# Side chains at the interface of a minibinder and a YicC-like protein

The target was the endoribonuclease YicC-like C-terminal domain-containing protein from Polynucleobacter necessarius.

Target sequence: MFATRIDVAEELSRLTTHLDEVERVLKQGGACGKRLDFLMQELNREANTLGSKSAITEVSQASMDLKLLIEQMREQIQNLE

Starting binder sequence: SERERRRLRREFRRNAERRLRPVMEEVARAAGRGDLSLLLAYVKAMQETVKVAREAVELEAYVSQ

Folding the sequences together gives this model.
């Protein structure tokens, strides 16, 4: 049963890409709340998929940690508006 | 062996906790300084969490060979 354990590699890759974009957007500055909200929605979707597909304990823990951090960040983004 | 796999996972978890602690500490410190600092601290914490998860996938592939 080797084929199922690595199904989440695509989700992890997309998470990496989106987080790099969030960092870039934050460092640019300016009026970016709408783009940040879009990126948070994408991050949350990927984190949910990561958790639903994972059979690895550390990956499931990462999914839960990411969801918490994403929600906390969304609250801060709302405060910027 | 099962004992060896448990040892590797335990060592991985300890190392992961060591890596995540400073980024979560920075989140706490940044909460008192400003909105941009806090947002960047959250991004760094999430980036490190994803890196740990990717390494966990690699470890499981290795120990399952």
């Amino acid at each position: 049963m080797f084929a199922t354990r690595i199904d989440v590699a695509e989700e992890l890759s997309r998470l990496t890409t989106h987080l790099d974009e969030v960092e870039r957007v934050l460092k640019q500055g300016g009026a970016c709340g709408k783009r940040l909200d879009f990126l948070m929605q994408e991050l949350n979707r990927e984190a949910n998929t990561l958790g639903s597909k994972s059979a690895i304990t550390e990956v499931s823990q990462a999914s839960m940690d990411l969801k918490l951090l994403i929600e906390q960040m969304r609250e801060q983004i709302q405060n910027l508006e | 062996s099962e004992r060896e796999r448990r040892r590797l996972r335990r060592e991985f978890r300890r190392n992961a906790e060591r890596r995540l602690r400073p980024v979560m500490e920075e989140v706490a410190r940044a909460a008192g300084r400003g909105d941009l600092s806090l947002l960047l601290a959250y991004v760094k914490a999430m980036q490190e969490t994803v890196k740990v998860a990717r390494e966990a996938v690699e470890l499981e592939a290795y120990v399952s060979q």

Every structure and outcome here comes from prediction, and no affinity was measured.

## The middle of the binder's second helix

The first variant, Y42Q, was flagged for a possible gain in predicted affinity. The binder's tyrosine had rested against target L69, Q72 and M73. Glutamine kept L69 and M73, while binder M24 and A45 lost touch with L69. A slimmer, more flexible side chain may have fitted this spot better than a ring, though the contacts alone did not explain the gain. This variant became the incumbent, the best design so far and the base for further substitutions.

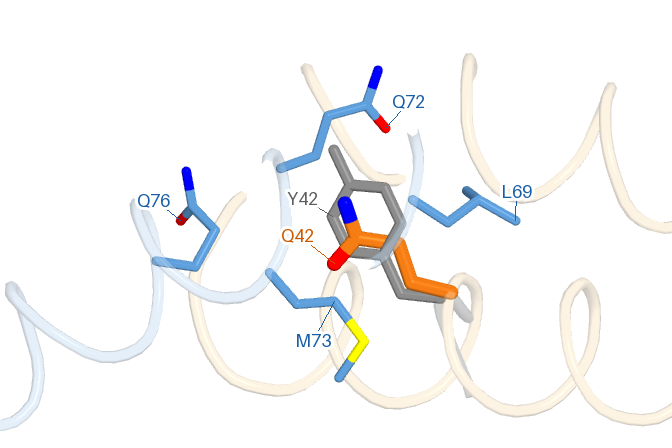
Y42Q beside target L69, Q72, M73 and Q76, with the old side chain in gray, the new one in orange and target residues in blue. Only one of the repeated predictions is pictured each time, with dashes for its possible hydrogen bonds; the text goes by what most predictions agree on, which may be fewer bonds.

For Q47R/V63I, the direction of predicted binding was upward. Binder Q47 had hydrogen-bonded to target D20 and E23, and arginine formed salt bridges with both while staying against L19. Binder K44 gave up its own bridge to E23. Position 63 made no stable contact before or after, so a positive charge between two acids was the likelier cause, although neither substitution was tested alone. Both were carried forward.

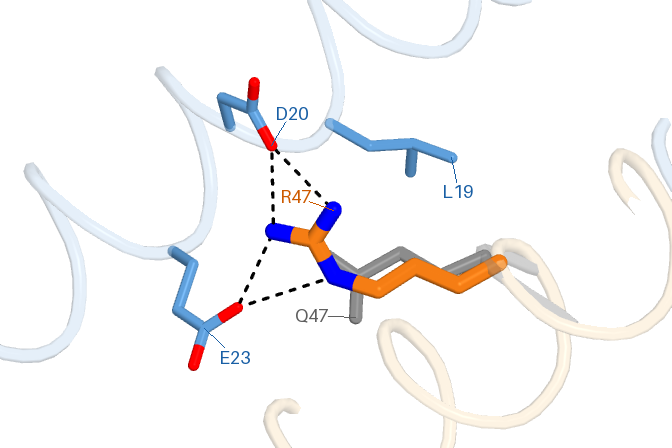
Q47R with target L19, D20 and E23.

## Around target E58 and along both helices

With F12A, the binder's predicted affinity fell. The phenylalanine on the first helix had lain against target E58, which alanine could not reach. Neighboring binder R13 also lost its close packing with that glutamate. The ring probably supplied useful cover for the nonpolar stem of E58, and the incumbent kept it.

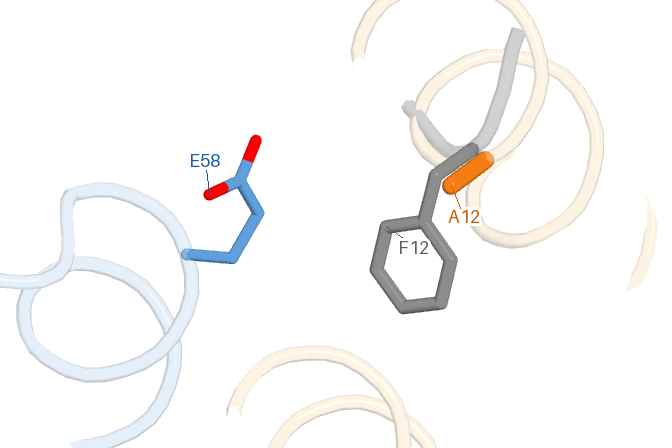
F12A and target E58.

D35Y/L40I/A53K drew a flag for a large predicted loss and was dropped. Along the second helix, Y35 met target N79, while I40 only grazed target L26. A53 had sat lightly against target L12, V59 and A62; lysine pressed against L12, L50 and V59 and hydrogen-bonded to target S54 and the V59 backbone. Binder F12 also came off E58. Placing a long, charged side chain in a greasy recess may have been costly, but its share could not be isolated.

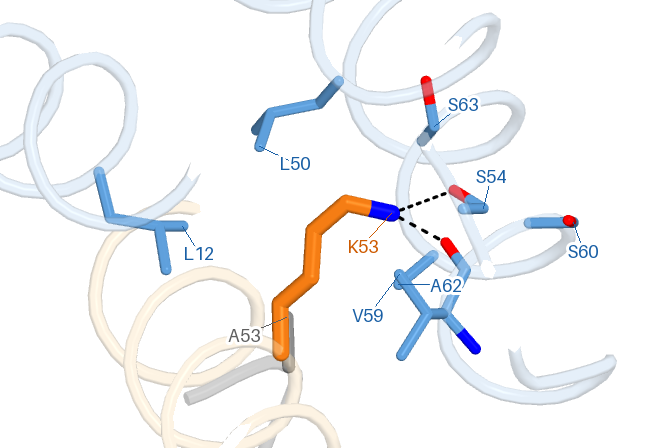
A53K among target L12, L50, S54, V59, S60, A62 and S63.

Modelled binding moved downward with F12A/E17R, leaving the incumbent in place. The binder again lost the ring's contact with target E58, and position 17 on the same helix had no lasting partner with either charge. Because F12A had already hurt by itself, the missing phenylalanine was the simplest explanation.

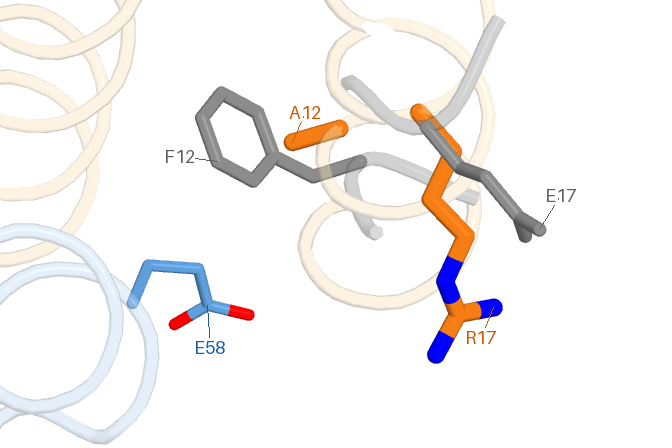
F12A and E17R, shown with target E58.

R9A/A56P/E60L modified both helices, and predicted affinity fell sharply. Binder P56 and L60 still met target E58 and I56, respectively, and A9 brushed E58. However, binder R13 lost both its packing and its salt bridge with E58. Proline lacks the backbone hydrogen that helical bonding needs, so strain in the second helix was a plausible, unproven cause. None of the three was kept.

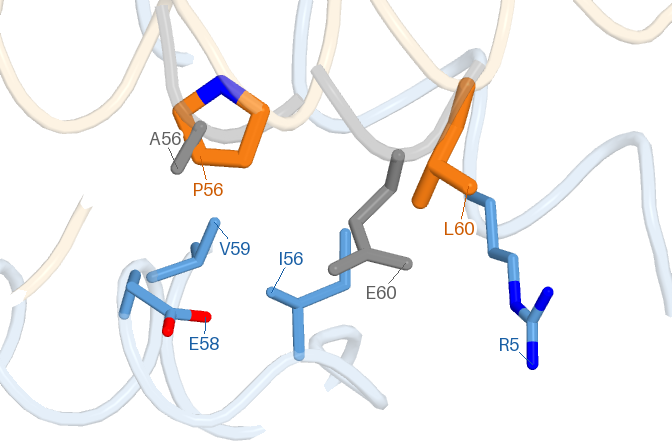
A56P and E60L near target R5, I56, E58 and V59.

R14E/E17R was flagged as making little difference to predicted affinity. Neither first-helix position engaged the target steadily, before or after, and the two reversals left the net charge unchanged. Binder V50 slipped away from target L12 without an evident cost. The incumbent stayed.

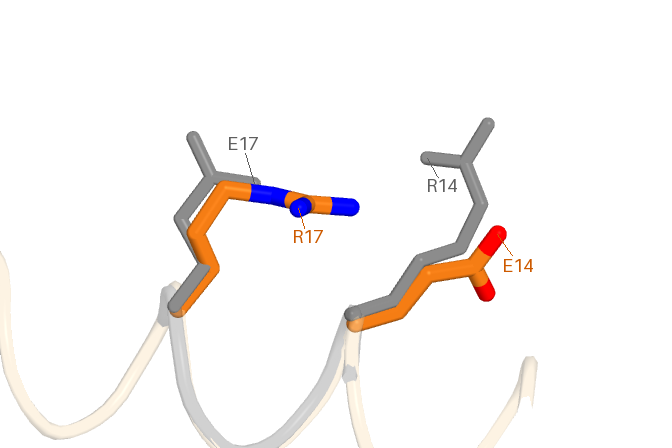
R14E and E17R, with no target residue near enough to draw.

## The start of the second helix

For E17R/P22A/D35S, predicted binding went up. Binder D35 had only skimmed target Q76, whereas serine hydrogen-bonded to it. Binder L39 also reached target I77, and M24 regained target L69. Positions 17 and 22 had no stable target contacts, although replacing proline might have steadied the first helix. The new hydrogen bond offered the most direct explanation, but the credit belonged to the trio, which passed into the new incumbent.

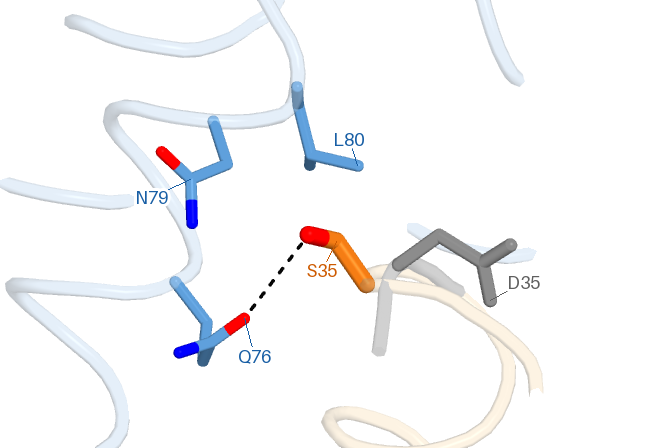
D35S beside target Q76, N79 and L80.

Under L39M, expected affinity held steady. The binder's leucine had nestled among target L26, M73, Q76, I77 and L80, and methionine retained all but I77. This largely hydrophobic patch seemed to accept either nonpolar side chain, as they are similar in size. Leucine remained in the incumbent.

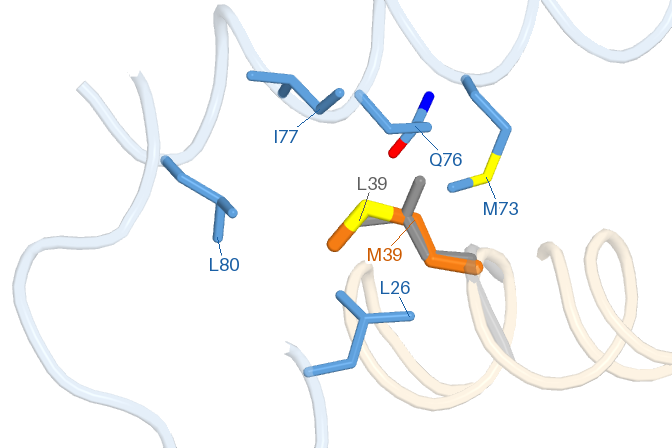
L39M among target L26, M73, Q76, I77 and L80.

## Along the face of the second helix

The flag on R47Y/A53W/A56K was a large loss of predicted affinity. The binder adopted a different pose: Y47 lay against target Q72 and M73, and W53 against target L26, C32, L36, I77 and L80. The salt bridges to target D20 and E23 were gone, as was position 56's contact with E58. Removing the charge pairing while adding bulk probably made the original arrangement unfavorable, and the variant was discarded.

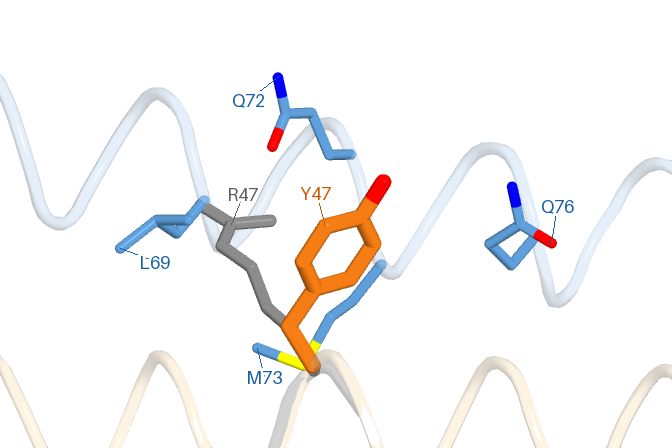
R47Y with target L69, Q72, M73 and Q76, the old binder superimposed on the new pose.

R47T/A53L/A61G sent predicted binding downward and was also set aside. Binder T47 made only glancing contact with target L19 and could not replace arginine's salt bridges. L53 filled the space among target L12, L50, E58, V59 and A62, but binder V50 lost target L12 and L66. G61 gave up a faint contact with target R5. Lost charge pairing, crowding and glycine's tendency to loosen helices could each have contributed.

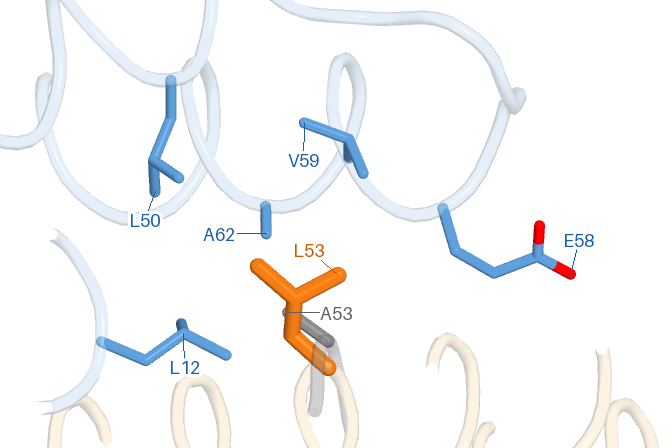
A53L among target L12, L50, E58, V59 and A62.

When the binder took L38I, its computed affinity stayed about level. Both isomers leaned on target Q76, suggesting that this position was indifferent to where the side chain branched. Nearby, binder A45 gained contact with target L69 as Q42 lost it. The incumbent kept L38.

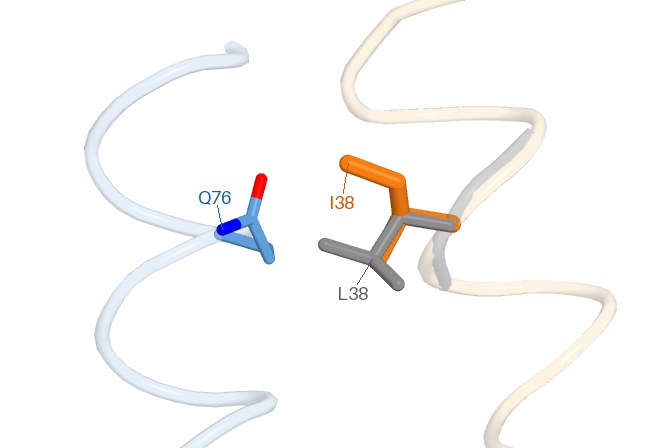
L38I against target Q76.

A53S was flagged as probably neutral for predicted affinity. Alanine had just reached target L12, V59 and A62, and serine settled more firmly against L12, while binder V57 picked up target I56. The recess apparently had room for a small hydroxyl but offered no reward for it, so alanine stayed.

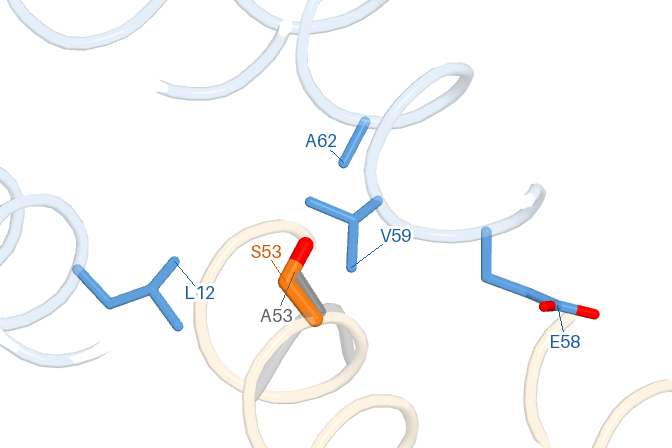
A53S with target L12, E58, V59 and A62.

For A53W/E60Y, the predicted direction was steeply downward. Binder W53 wedged among target L12, L15, A47, L50, V59, A62, S63 and L66, and Y60 added target A55 to the existing I56 contact. Toward the other end of the helix, however, binder S35 lost its hydrogen bond to target Q76, and L39 lost Q76 and I77. The added bulk may have levered the helix out of its seat, despite the richer local packing. The pair was rejected.

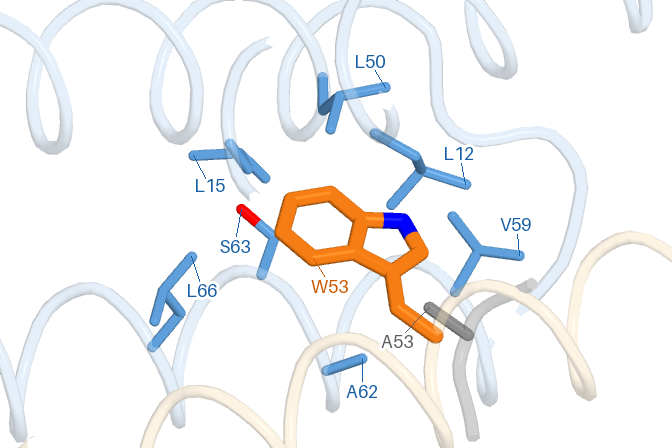
A53W surrounded by target L12, L15, L50, V59, A62, S63 and L66.

With A45L/A53N, modelled affinity dropped, and the incumbent stood. Both substitutions firmed up light contacts, L45 with target L69 and N53 with target L12, V59 and A62. Meanwhile, binder M24 lost L69 and V50 lost target L66. The larger residues may have displaced their neighbors, and asparagine's amide was probably ill suited to nonpolar surroundings. Their effects could not be separated.

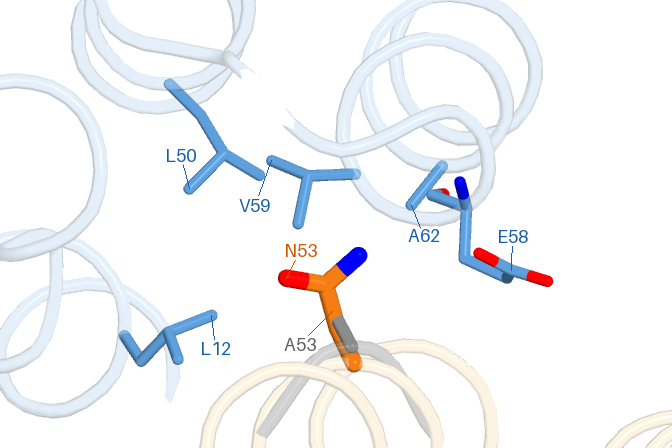
A53N near target L12, L50, E58, V59 and A62.

## The polar edges

S64W earned a flag for little or no change in predicted affinity. Near the binder's C-terminus, serine had hydrogen-bonded to target R5, whereas tryptophan merely grazed target M1. Binder R13 regained packing with target E58. The peripheral hydrogen bond appeared dispensable, but the ring brought no advantage and was not adopted.

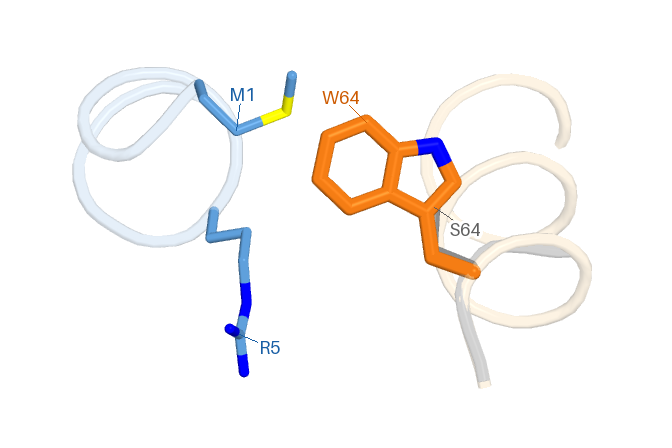
S64W near target M1 and R5.

R13E/Q42K moved predicted binding in neither direction. At binder position 13, a salt bridge with target E58 became a close approach between negative charges. K42 kept target L69 and M73 and added hydrogen bonds to Q72 and Q76, while binder S35 lost its bond to Q76. A gain at one site may have offset a loss at the other, or both effects may have been small. The incumbent was unchanged.

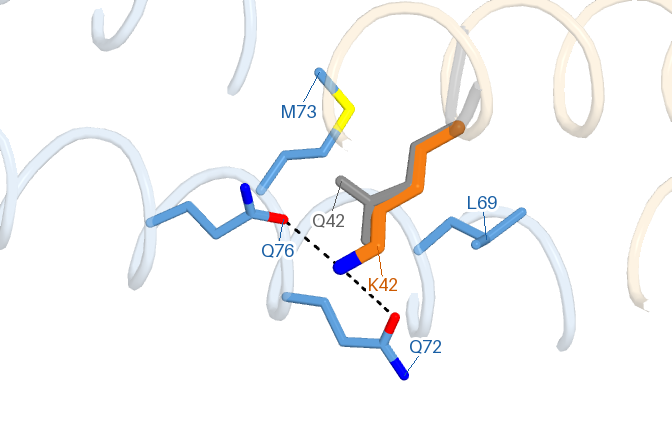
Q42K with target L69, Q72, M73 and Q76.

## The whole interface

The best design overall carried E17R/P22A/D35S/Y42Q/Q47R/V63I. It was predicted to bind far better than the starting design, and its interface was modelled with confidence.

Final binder sequence: SERERRRLRREFRRNARRRLRAVMEEVARAAGRGSLSLLLAQVKAMRETVKVAREAVELEAYISQ

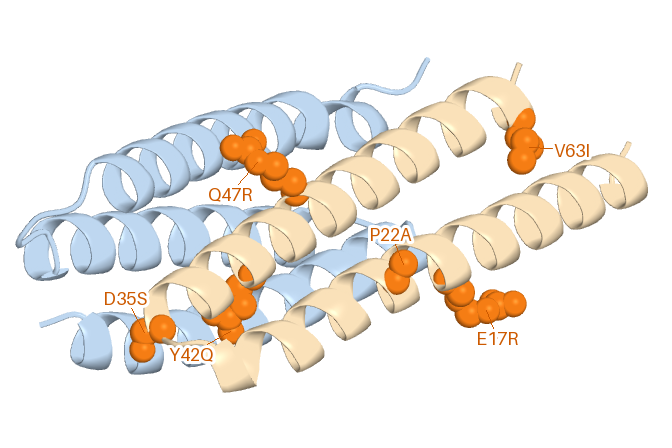
The final complex, with the target in pale blue, the binder in pale orange and side chains that differ from the start as orange spheres.

The predictions favored a hydrophobic stripe along the binder's second helix. L36, L39 and L40 gathered around target L26, with L39 extending to M73, I77 and L80. Binder M46 met target L19, L43, L66, L69 and I70, while binder T49 and V50 continued the stripe toward target A62, L12 and L15. Most of these positions were never varied, so their importance was inferred from the structure, though position 39 accepted methionine as well as leucine.

Around that stripe, the favored designs had arginine at 47 to pair with target D20 and E23, and serine at 35 facing target Q76, each introduced alongside other substitutions. Single substitutions supported glutamine over tyrosine at 42, and phenylalanine over alanine at 12, against target E58.

The predictions also favored keeping binder position 53 small, as alanine or serine. Every variant with something larger there fared worse, although each carried other changes too. With the same caveat, they argued against removing R47 or putting proline at 56. On this target, extra contact at one position was a poor bargain when the rest of the helix lost its fit.